How does a small protein hold on to a surface that is part grease and part charge? This site, on a putative adenylate kinase from a Euryarchaeota archaeon, mixes nonpolar side chains with acidic and basic ones, so a binder must cover the first kind while giving the second suitable partners. Nothing here is measured in a lab: the structures are computed, and each effect is called from a model's scoring of the interface.

The target sequence is: MLVALTGTPGTGKSTVAAELARRGYTVVLLDRFAEEHKLISGFDAARGTKEVDVEALDRELRVPAKVGFLVAHYAHRLSVNLAIVLRCHPKVLADRLRARGWPDAKVRENVEAEAIDVITQEAVARLPFVYEIDTTSSTTEATATAALEILQGKVQGREPGRLDWSGEVLSWF

The starting design, a 73-residue minibinder, is: KSYKELIEELKKRASEKYPNGEKRLEEFFKLYKEIGEPKGISLERFLAWLFYAVRRYPSPEEFSESLLSFLSR

A model of the two together, with the target as the first chain:
């Protein structure tokens, strides 16, 4: 079973992935795999993310495990059984991205996309099983536990479409 | 910040970025009323998406294509 762990940059994918690995789960950091296999096709300056040849990555990727977590902001575009979308309140996300030293234009692009759940909508259009975890006030440990609960079928309150922060972002204009 | 004020700001940004930007927005609002609103897309969510899309897409063609995709979901 392959699980996409996806979300906008700054939602906590890397820290949750490290915790899942610490718990003994197989985790694939897709940007690292893409770099090692020369699958980086460009750079999305507006979002500050690498562009990856996702079709080639999907063809080349092999995960020899019963359960594997595929980690990237595009992980839901691979051949996965379900997607877990990490979400983060726009105000908190903006603070996290600014702390990385990202310029305001790059921060705004990602925060605006997060506010209207762009990644969730991409995942729902492609996959039958999509769930969300709000990381705004959650610890890394609690978020990793929630991801594993989703795999156990404990999905109540984690359905897509429950987190819409359009009003928050509009208040900034 | 009323919806009227937000719509005027959107018109300004679209006009600065795209040929016929204000007229394009008028057509998009007609499509929103015809397709998006009946599907339950709130005006608030549509406005937030428009601000995102005007920032995101450098060409008027990409802007129009992204709107149709958004409203068709």
């Amino acid at each position: 079973m392959l699980v996409a762990l996806t979300g906008t940059p700054g939602t906590g994918k890397s820290t949750v992935a490290a915790e899942l690995a610490r718990r003994g789960y197989t985790v694939v950091l897709l940007d690292r795999f893409a770099e090692e296999h020369k699958l980086i096709s460009g750079f999305d300056a507006a979002r500050g993310t690498k562009e990856v040849d996702v079709e080639a990555l999907d063809r080349e990727l092999r995960v020899p495990a019963k359960v594997g977590f595929l980690v990237a902001h595009y992980a839901h575009r691979l051949s996965v059984n379900l997607a877990i979308v990490l979400r983060c309140h726009p105000k908190v996300l903006a603070d996290r991205l600014r702390a990385r030293g990202w310029p305001d234009a790059k921060v705004r692009e990602n925060v605006e996309a997060e506010a209207i759940d762009v990644i969730t909508q991409e995942a729902v259009a492609r996959l039958p099983f999509v769930y969300e975890i709000d990381t705004t006030s959650s610890t890394t440990e609690a978020t990793a536990t929630a991801a594993l609960e989703i795999l156990q079928g404990k999905v109540q309150g984690r359905e897509p479409g429950r987190l819409d922060w359009s009003g928050e972002v509009l208040s900034w204009f | 910040k009323s919806y009227k004020e937000l719509i005027e700001e959107l018109k300004k940004r679209a006009s600065e970025k795209y040929p016929n930007g204000e007229k394009r927005l008028e057509e998009f609002f007609k499509l929103y009323k015809e397709i998006g609103e009946p599907k339950g897309i709130s005006l608030e969510r549509f406005l937030a998406w428009l601000f995102y899309a005007v920032r995101r897409y450098p060409s008027p063609e990409e802007f129009s294509e992204s709107l149709l995709s958004f409203l068709s979901r």

The binder works mainly through its third helix, with help from its first. It faces the target's nonpolar I116, V118, V169, L170, W172 and F173, which lie among the acidic E109, E112, D117 and D164 and the basic R47 and R108. All swaps are in the binder. Each variant is built on, and compared with, the best design so far, called the incumbent, which is initially the starting design.

What happens with R45A, L47F and Y52E, all in the third helix?

Prediction: The variant is far inferior by the score, and the incumbent stays. In the incumbent, R45 forms salt bridges with the target's D117 and D164, L47 rests on target L170, and Y52 covers target E112, A113, I116 and V118. No reliable pose emerges for the variant. Plausibly, alanine forfeits the charge pairs while glutamate brings an acid to a partly greasy, partly acidic patch.

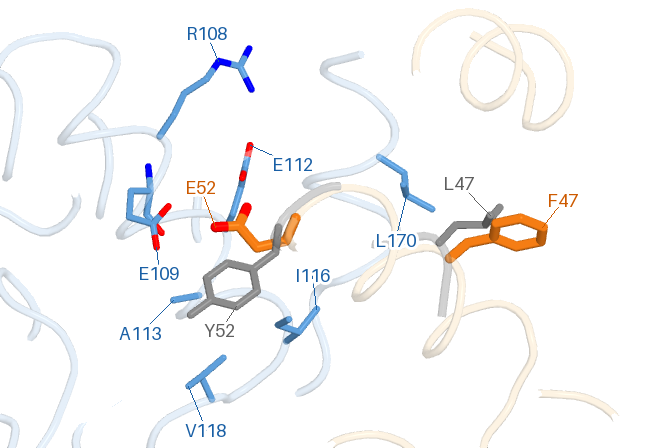
Y52E and L47F, laid onto the earlier pose near target E112, I116, V118 and L170, with old side chains gray, new ones orange and target residues blue. These views use one predicted model apiece and draw its polar contacts as dashes; the description keeps to bonds found in a majority of the models.

How about R45P with Y52F?

Prediction: Predicted affinity falls steeply, so neither swap is kept. Proline has no charge to offer the target's aspartates and can distort a helix. Phenylalanine keeps the ring of Y52 but lacks the hydroxyl suited to its hydrogen bond with target R47. With no dependable model of the complex, we cannot divide the blame.

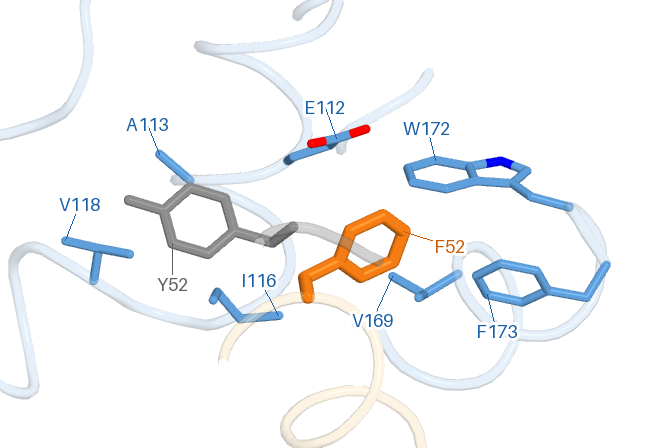
Y52F beside target E112, A113, I116 and V118.

What do E44Q and R55H do together?

Prediction: This pair underperforms in silico and is dropped. Q44 retains the contacts of E44 with the target's S166, G167 and L170, and adds a hydrogen bond to S166. R55, however, had formed a salt bridge with target E112, whereas the shorter, mostly neutral H55 touches nothing consistently. That lost bridge is the likelier cost.

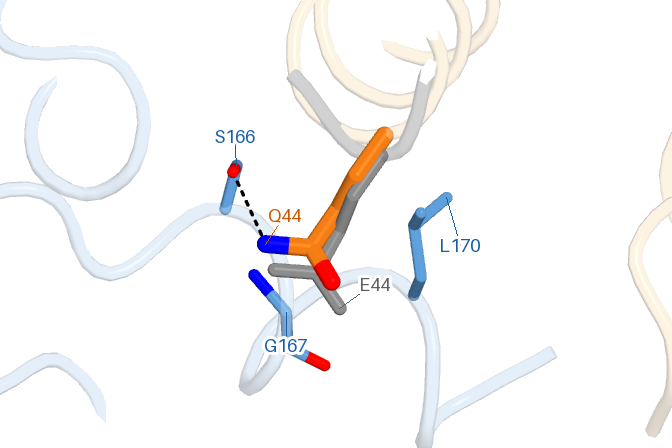
E44Q beside target S166, G167 and L170.

Suppose we combine L6F, in the first helix, with R55D and R56A?

Prediction: The combination is predicted to be damaging, and the incumbent stands. F6 extends the leucine's contact with target L170 to V169 and F173, though binder A48 and F51 lose touch with L170. D55 pairs with target R108 but sits close to the like charges of E109 and E112. A56 gives up the arginine's salt bridges to target D44 and E109. This acidic stretch seems to prefer positive partners.

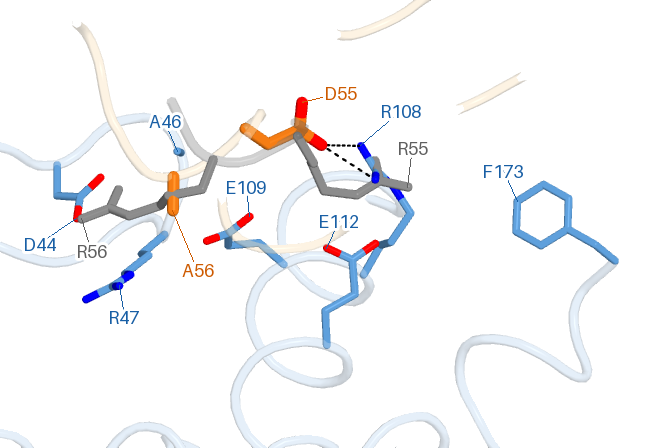
R55D and R56A near target D44, R108, E109 and E112.

Where do R45K and Y52H lead?

Prediction: Predicted affinity falls, and the swaps are discarded. The model cannot place this variant with confidence. Lysine preserves the charge of R45 but lacks its broad, forked guanidinium group, which can engage two aspartates at once. Histidine is smaller and more polar than the tyrosine that lay on target I116 and V118. Either could matter.

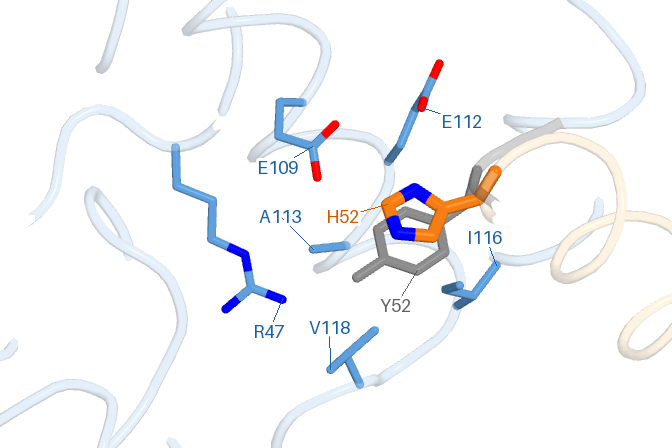
Y52H near target R47, E112, I116 and V118.

What should we expect from L6I, R45M and L47A?

Prediction: The variant underperforms badly in silico, leaving the incumbent in place. Both leucines had touched target L170; isoleucine reshapes one and alanine truncates the other. Methionine is long like arginine but cannot form salt bridges with target D117 and D164. These are inferences from the old contacts, since no trustworthy new pose is found.

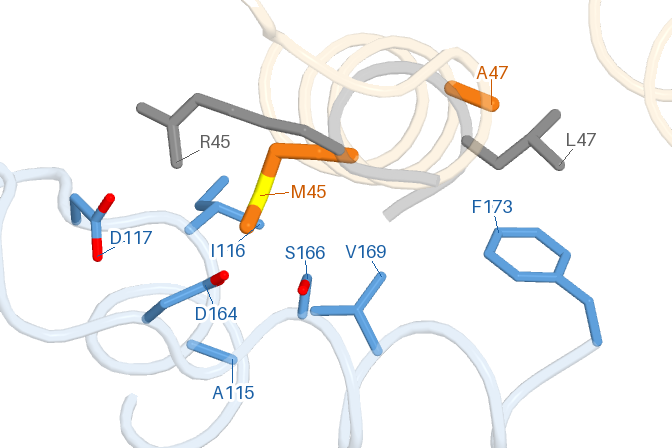
R45M and L47A, shown with target I116, D117, D164 and S166.

And if the swaps are R55F and R56E?

Prediction: They are predicted to be severely damaging and are not carried forward. The two arginines had paired with the target's D44, E109 and E112. One charge is now erased and the other reversed, probably turning attraction into repulsion, although the variant's placement is too uncertain to show it.

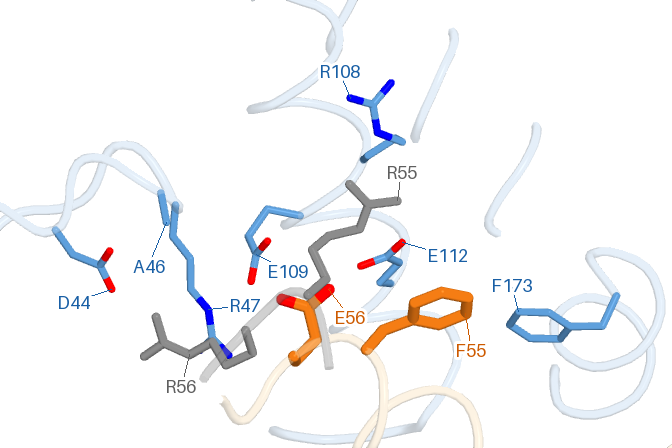
R55F and R56E near target D44, R47, E109 and E112.

What comes of E5L, E44D and F51Y?

Prediction: The variant is superior by the score and becomes the incumbent. E5 had no stable contact, whereas L5 meets target F173, as L6 and E9 now do too. Y51 trades the phenylalanine's contact with target L170 for E112, V169 and W172, while keeping F173. The shorter D44 of the binder holds on to L170 alone. Binder K1 and R13 leave F173, and R45 loses a hydrogen bond to the backbone of target I116. Better coverage of the target's aromatic rings may explain the gain, but no single swap can claim it.

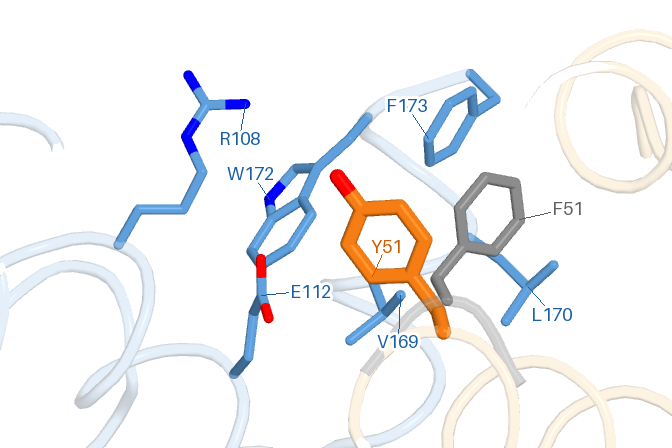
F51Y among target E112, V169, L170, W172 and F173.

How does the design respond to L6A, R45K and Y52F?

Prediction: Predicted affinity drops sharply, and the incumbent is unchanged. The variant has no convincing pose. Alanine is probably too short to replace L6 against target L170 and F173, and lysine again replaces the arginine that bridges two aspartates. Y52F has so far appeared only alongside a swap at position 45, so its own effect is unresolved.

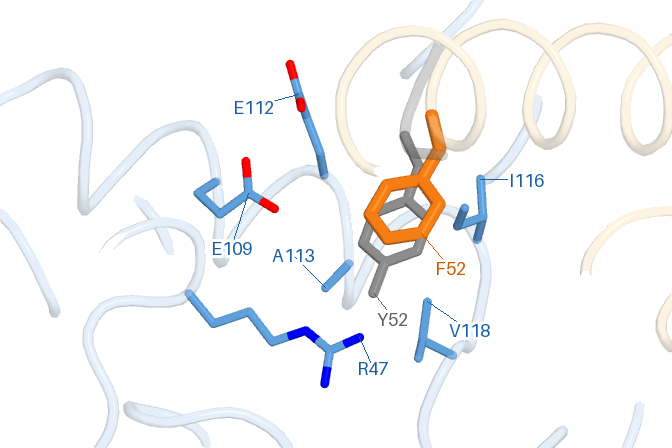
Y52F near target E112, A113, I116 and V118.

What about Y3M, in the opening loop, with Y51V?

Prediction: This variant is inferior by the score and is set aside. Y3 had leaned on target L170, but M3 finds no lasting partner. V51 still touches target E112 and V169 yet no longer reaches W172 or F173. R45 regains its hydrogen bond to the target backbone, which apparently does not make up for the lost packing.

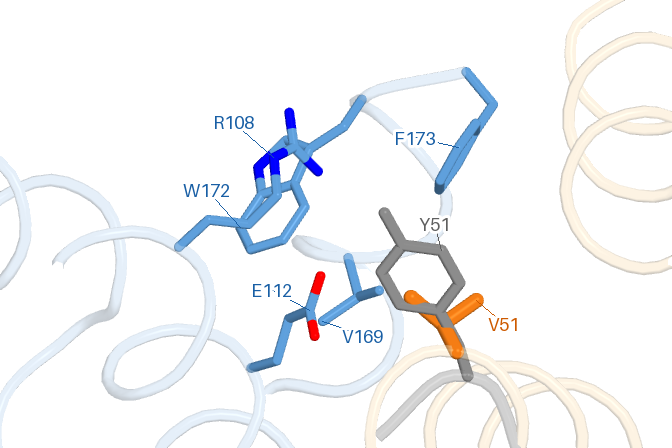
Y51V beside target E112, V169, W172 and F173.

Now take R13H, D44W and R56E: what follows?

Prediction: The trio is predicted to do heavy damage and is rejected. No clear binding arrangement is obtained. R13 only grazed target E112, so the other swaps are stronger suspects. Tryptophan adds great bulk where the binder's D44 met target L170, and E56 puts an acid where arginine had paired with the target's own D44.

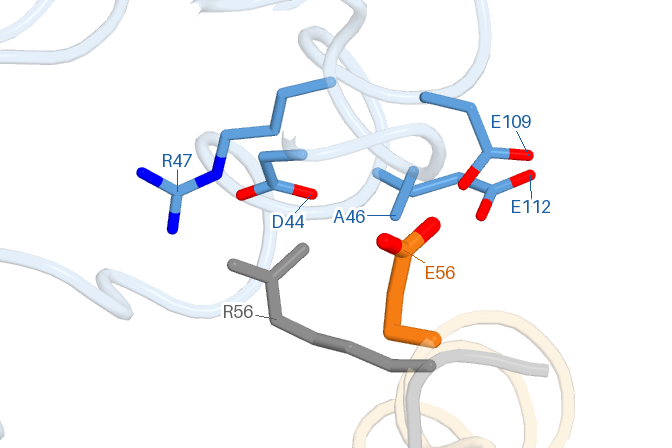
R56E, laid onto the earlier pose, near target D44, R47 and E109.

What is the effect of E9Q, Y52R and R73Q?

Prediction: The variant falls far short of the incumbent in silico and goes no further. E9 had touched target F173, and the terminal R73 had hydrogen-bonded to the backbone of target Q121. Arginine at 52 might pair with target E112, but it also brings charge to nonpolar I116 and V118. That mismatch is only a guess, as the pose is unresolved.

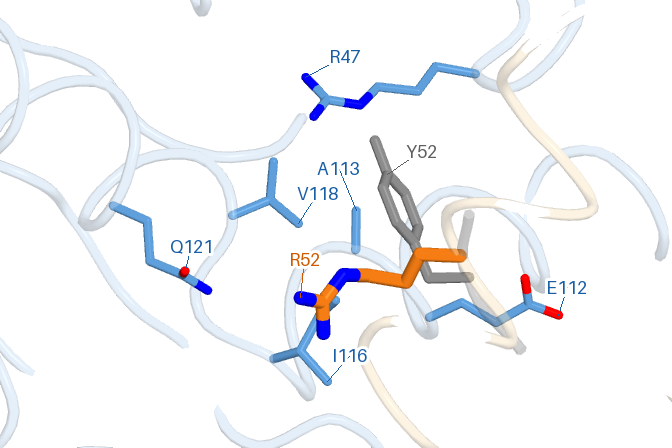
Y52R, laid onto the earlier pose, near target E112, I116 and V118.

How do S2F, A48V and R56L fare?

Prediction: They are much inferior by the score, so the incumbent remains. S2 had no regular contact to lose. A48 lay against target S166 and V169, where a branched valine may not fit, and leucine cannot reproduce the salt bridge from R56 to target D44. The model offers no firm pose to test either idea.

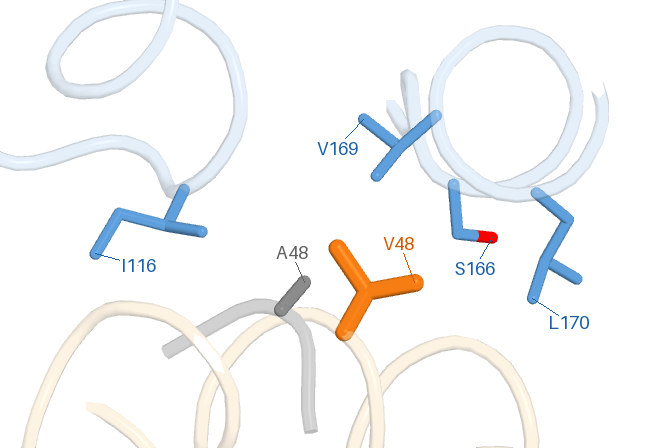
A48V beside target I116, S166, V169 and L170.

What would E9M, D44V and Y51I bring?

Prediction: A large fall in predicted affinity rules them out. All three make the binder greasier, at positions that had touched target F173, L170 or W172, yet no credible pose results. Isoleucine may lack the reach of Y51 toward the target's rings, as valine did, and two β-branched residues may also weaken the third helix.

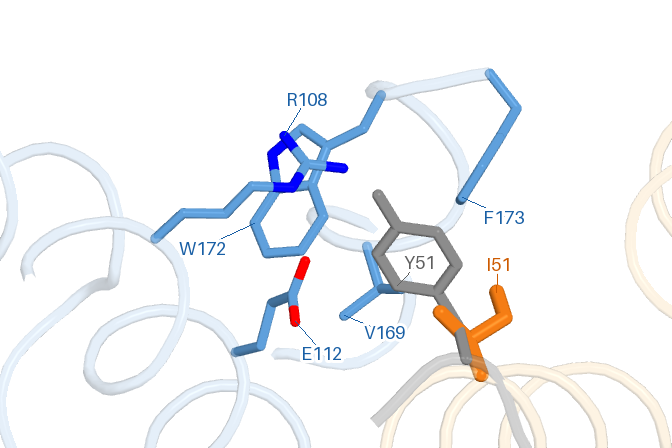
Y51I near target V169, W172 and F173.

What happens when L5V accompanies Y52F?

Prediction: This variant outperforms the incumbent in silico and replaces it. V5 keeps the contact with target F173, and the binder shifts its pose. F52 stays on target E112 and I116 but exchanges A113 and V118 for V169 and W172, a setting that suits a ring without a hydroxyl. R45 gains hydrogen bonds to the backbone of target G161 and L163, and W49 gains one to target Q121, while Y3 and L6 lose target L170. The earlier setbacks with Y52F may therefore owe more to its companions, which both times included a replacement of R45.

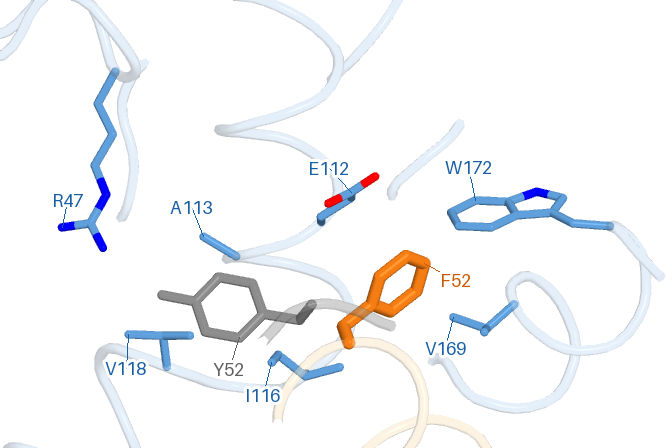
Y52F among target E112, I116, V118, V169 and W172.

What do we get from Y51F, R56H and, in the fourth helix, S69K?

Prediction: The set is predicted to be highly damaging, and the incumbent is retained. The pose moves again. F51 adds target L170 to its contact with F173, but H56 offers only a hydrogen bond to target E109, where R56 had a salt bridge and also lay on V118. K69 loses the serine's faint contacts. R45 lets go of the backbone of target G161 and L163, and L6 moves from target F173 to L170. The weakened polar anchoring may outweigh the new packing.

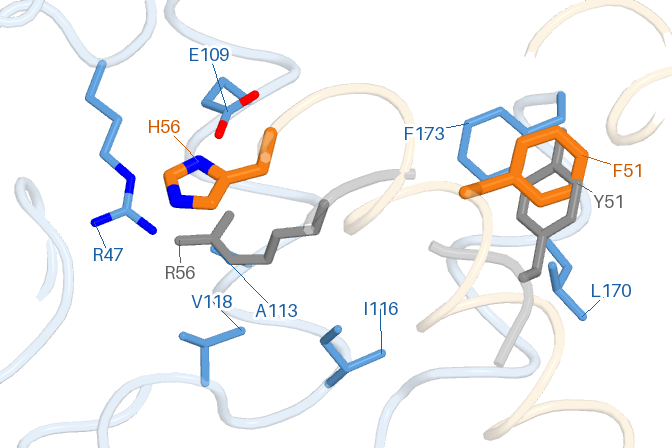
R56H and Y51F with target E109, V118, L170 and F173.

And how do E9I, F52I and R55K turn out?

Prediction: They are predicted to be advantageous, and this variant becomes the incumbent. E9 had merely brushed target F173, while I9 packs against it. I52 keeps target E112, I116 and V169, and W172 now meets binder Y51 instead. K55 forms a salt bridge with target E112, where R55 had ceased to make steady contact. Hydrogen bonds from W49 and S66 to target Q121 disappear. The added packing and charge pair plausibly compensate, though their shares are unknown.

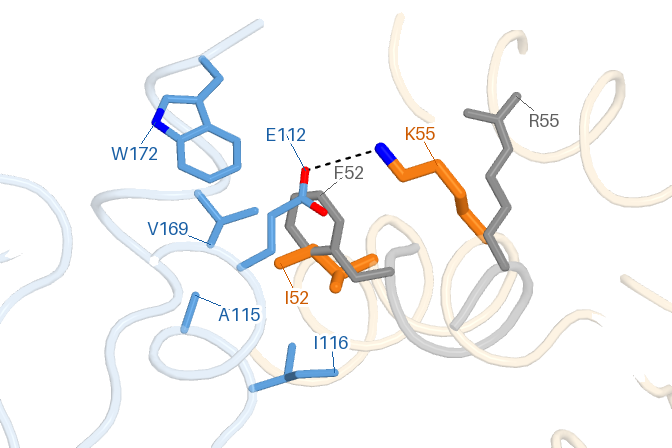
F52I and R55K near target E112, I116, V169 and W172.

That variant is the best overall, far superior to the start by the score and with a confidently modelled interface. It carries E5V, E9I, E44D, F51Y, Y52I and R55K.

The final sequence is: KSYKVLIEILKKRASEKYPNGEKRLEEFFKLYKEIGEPKGISLDRFLAWLYIAVKRYPSPEEFSESLLSFLSR

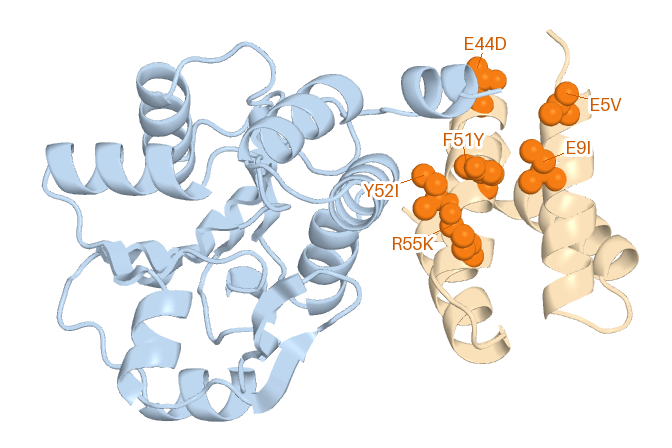
The final complex, with the target pale blue, the binder pale orange and side chains that differ from the start as orange spheres.

So what does this target want from a binder? The predictions favor a nonpolar core: L6 and I9 against target F173, Y51 against W172 and F173, W49 against I116, and isoleucine or phenylalanine at 52 against I116 and V169. They also favor modest size where binder D44 meets target L170 and binder A48 meets target S166 and V169.

Around that core, they favor positive charge: R45 for the target's D117, D164 and nearby backbone, K55 for E112, and R56 for E109, with R73 also pairing with D117. Every variant that replaces R45 or R56 ranks lower, although always with other swaps present. On the same grouped evidence, the things to avoid are acids at 55 and 56, charged residues or histidine at 52, valine or isoleucine at 51, and extra bulk at 44 and 48.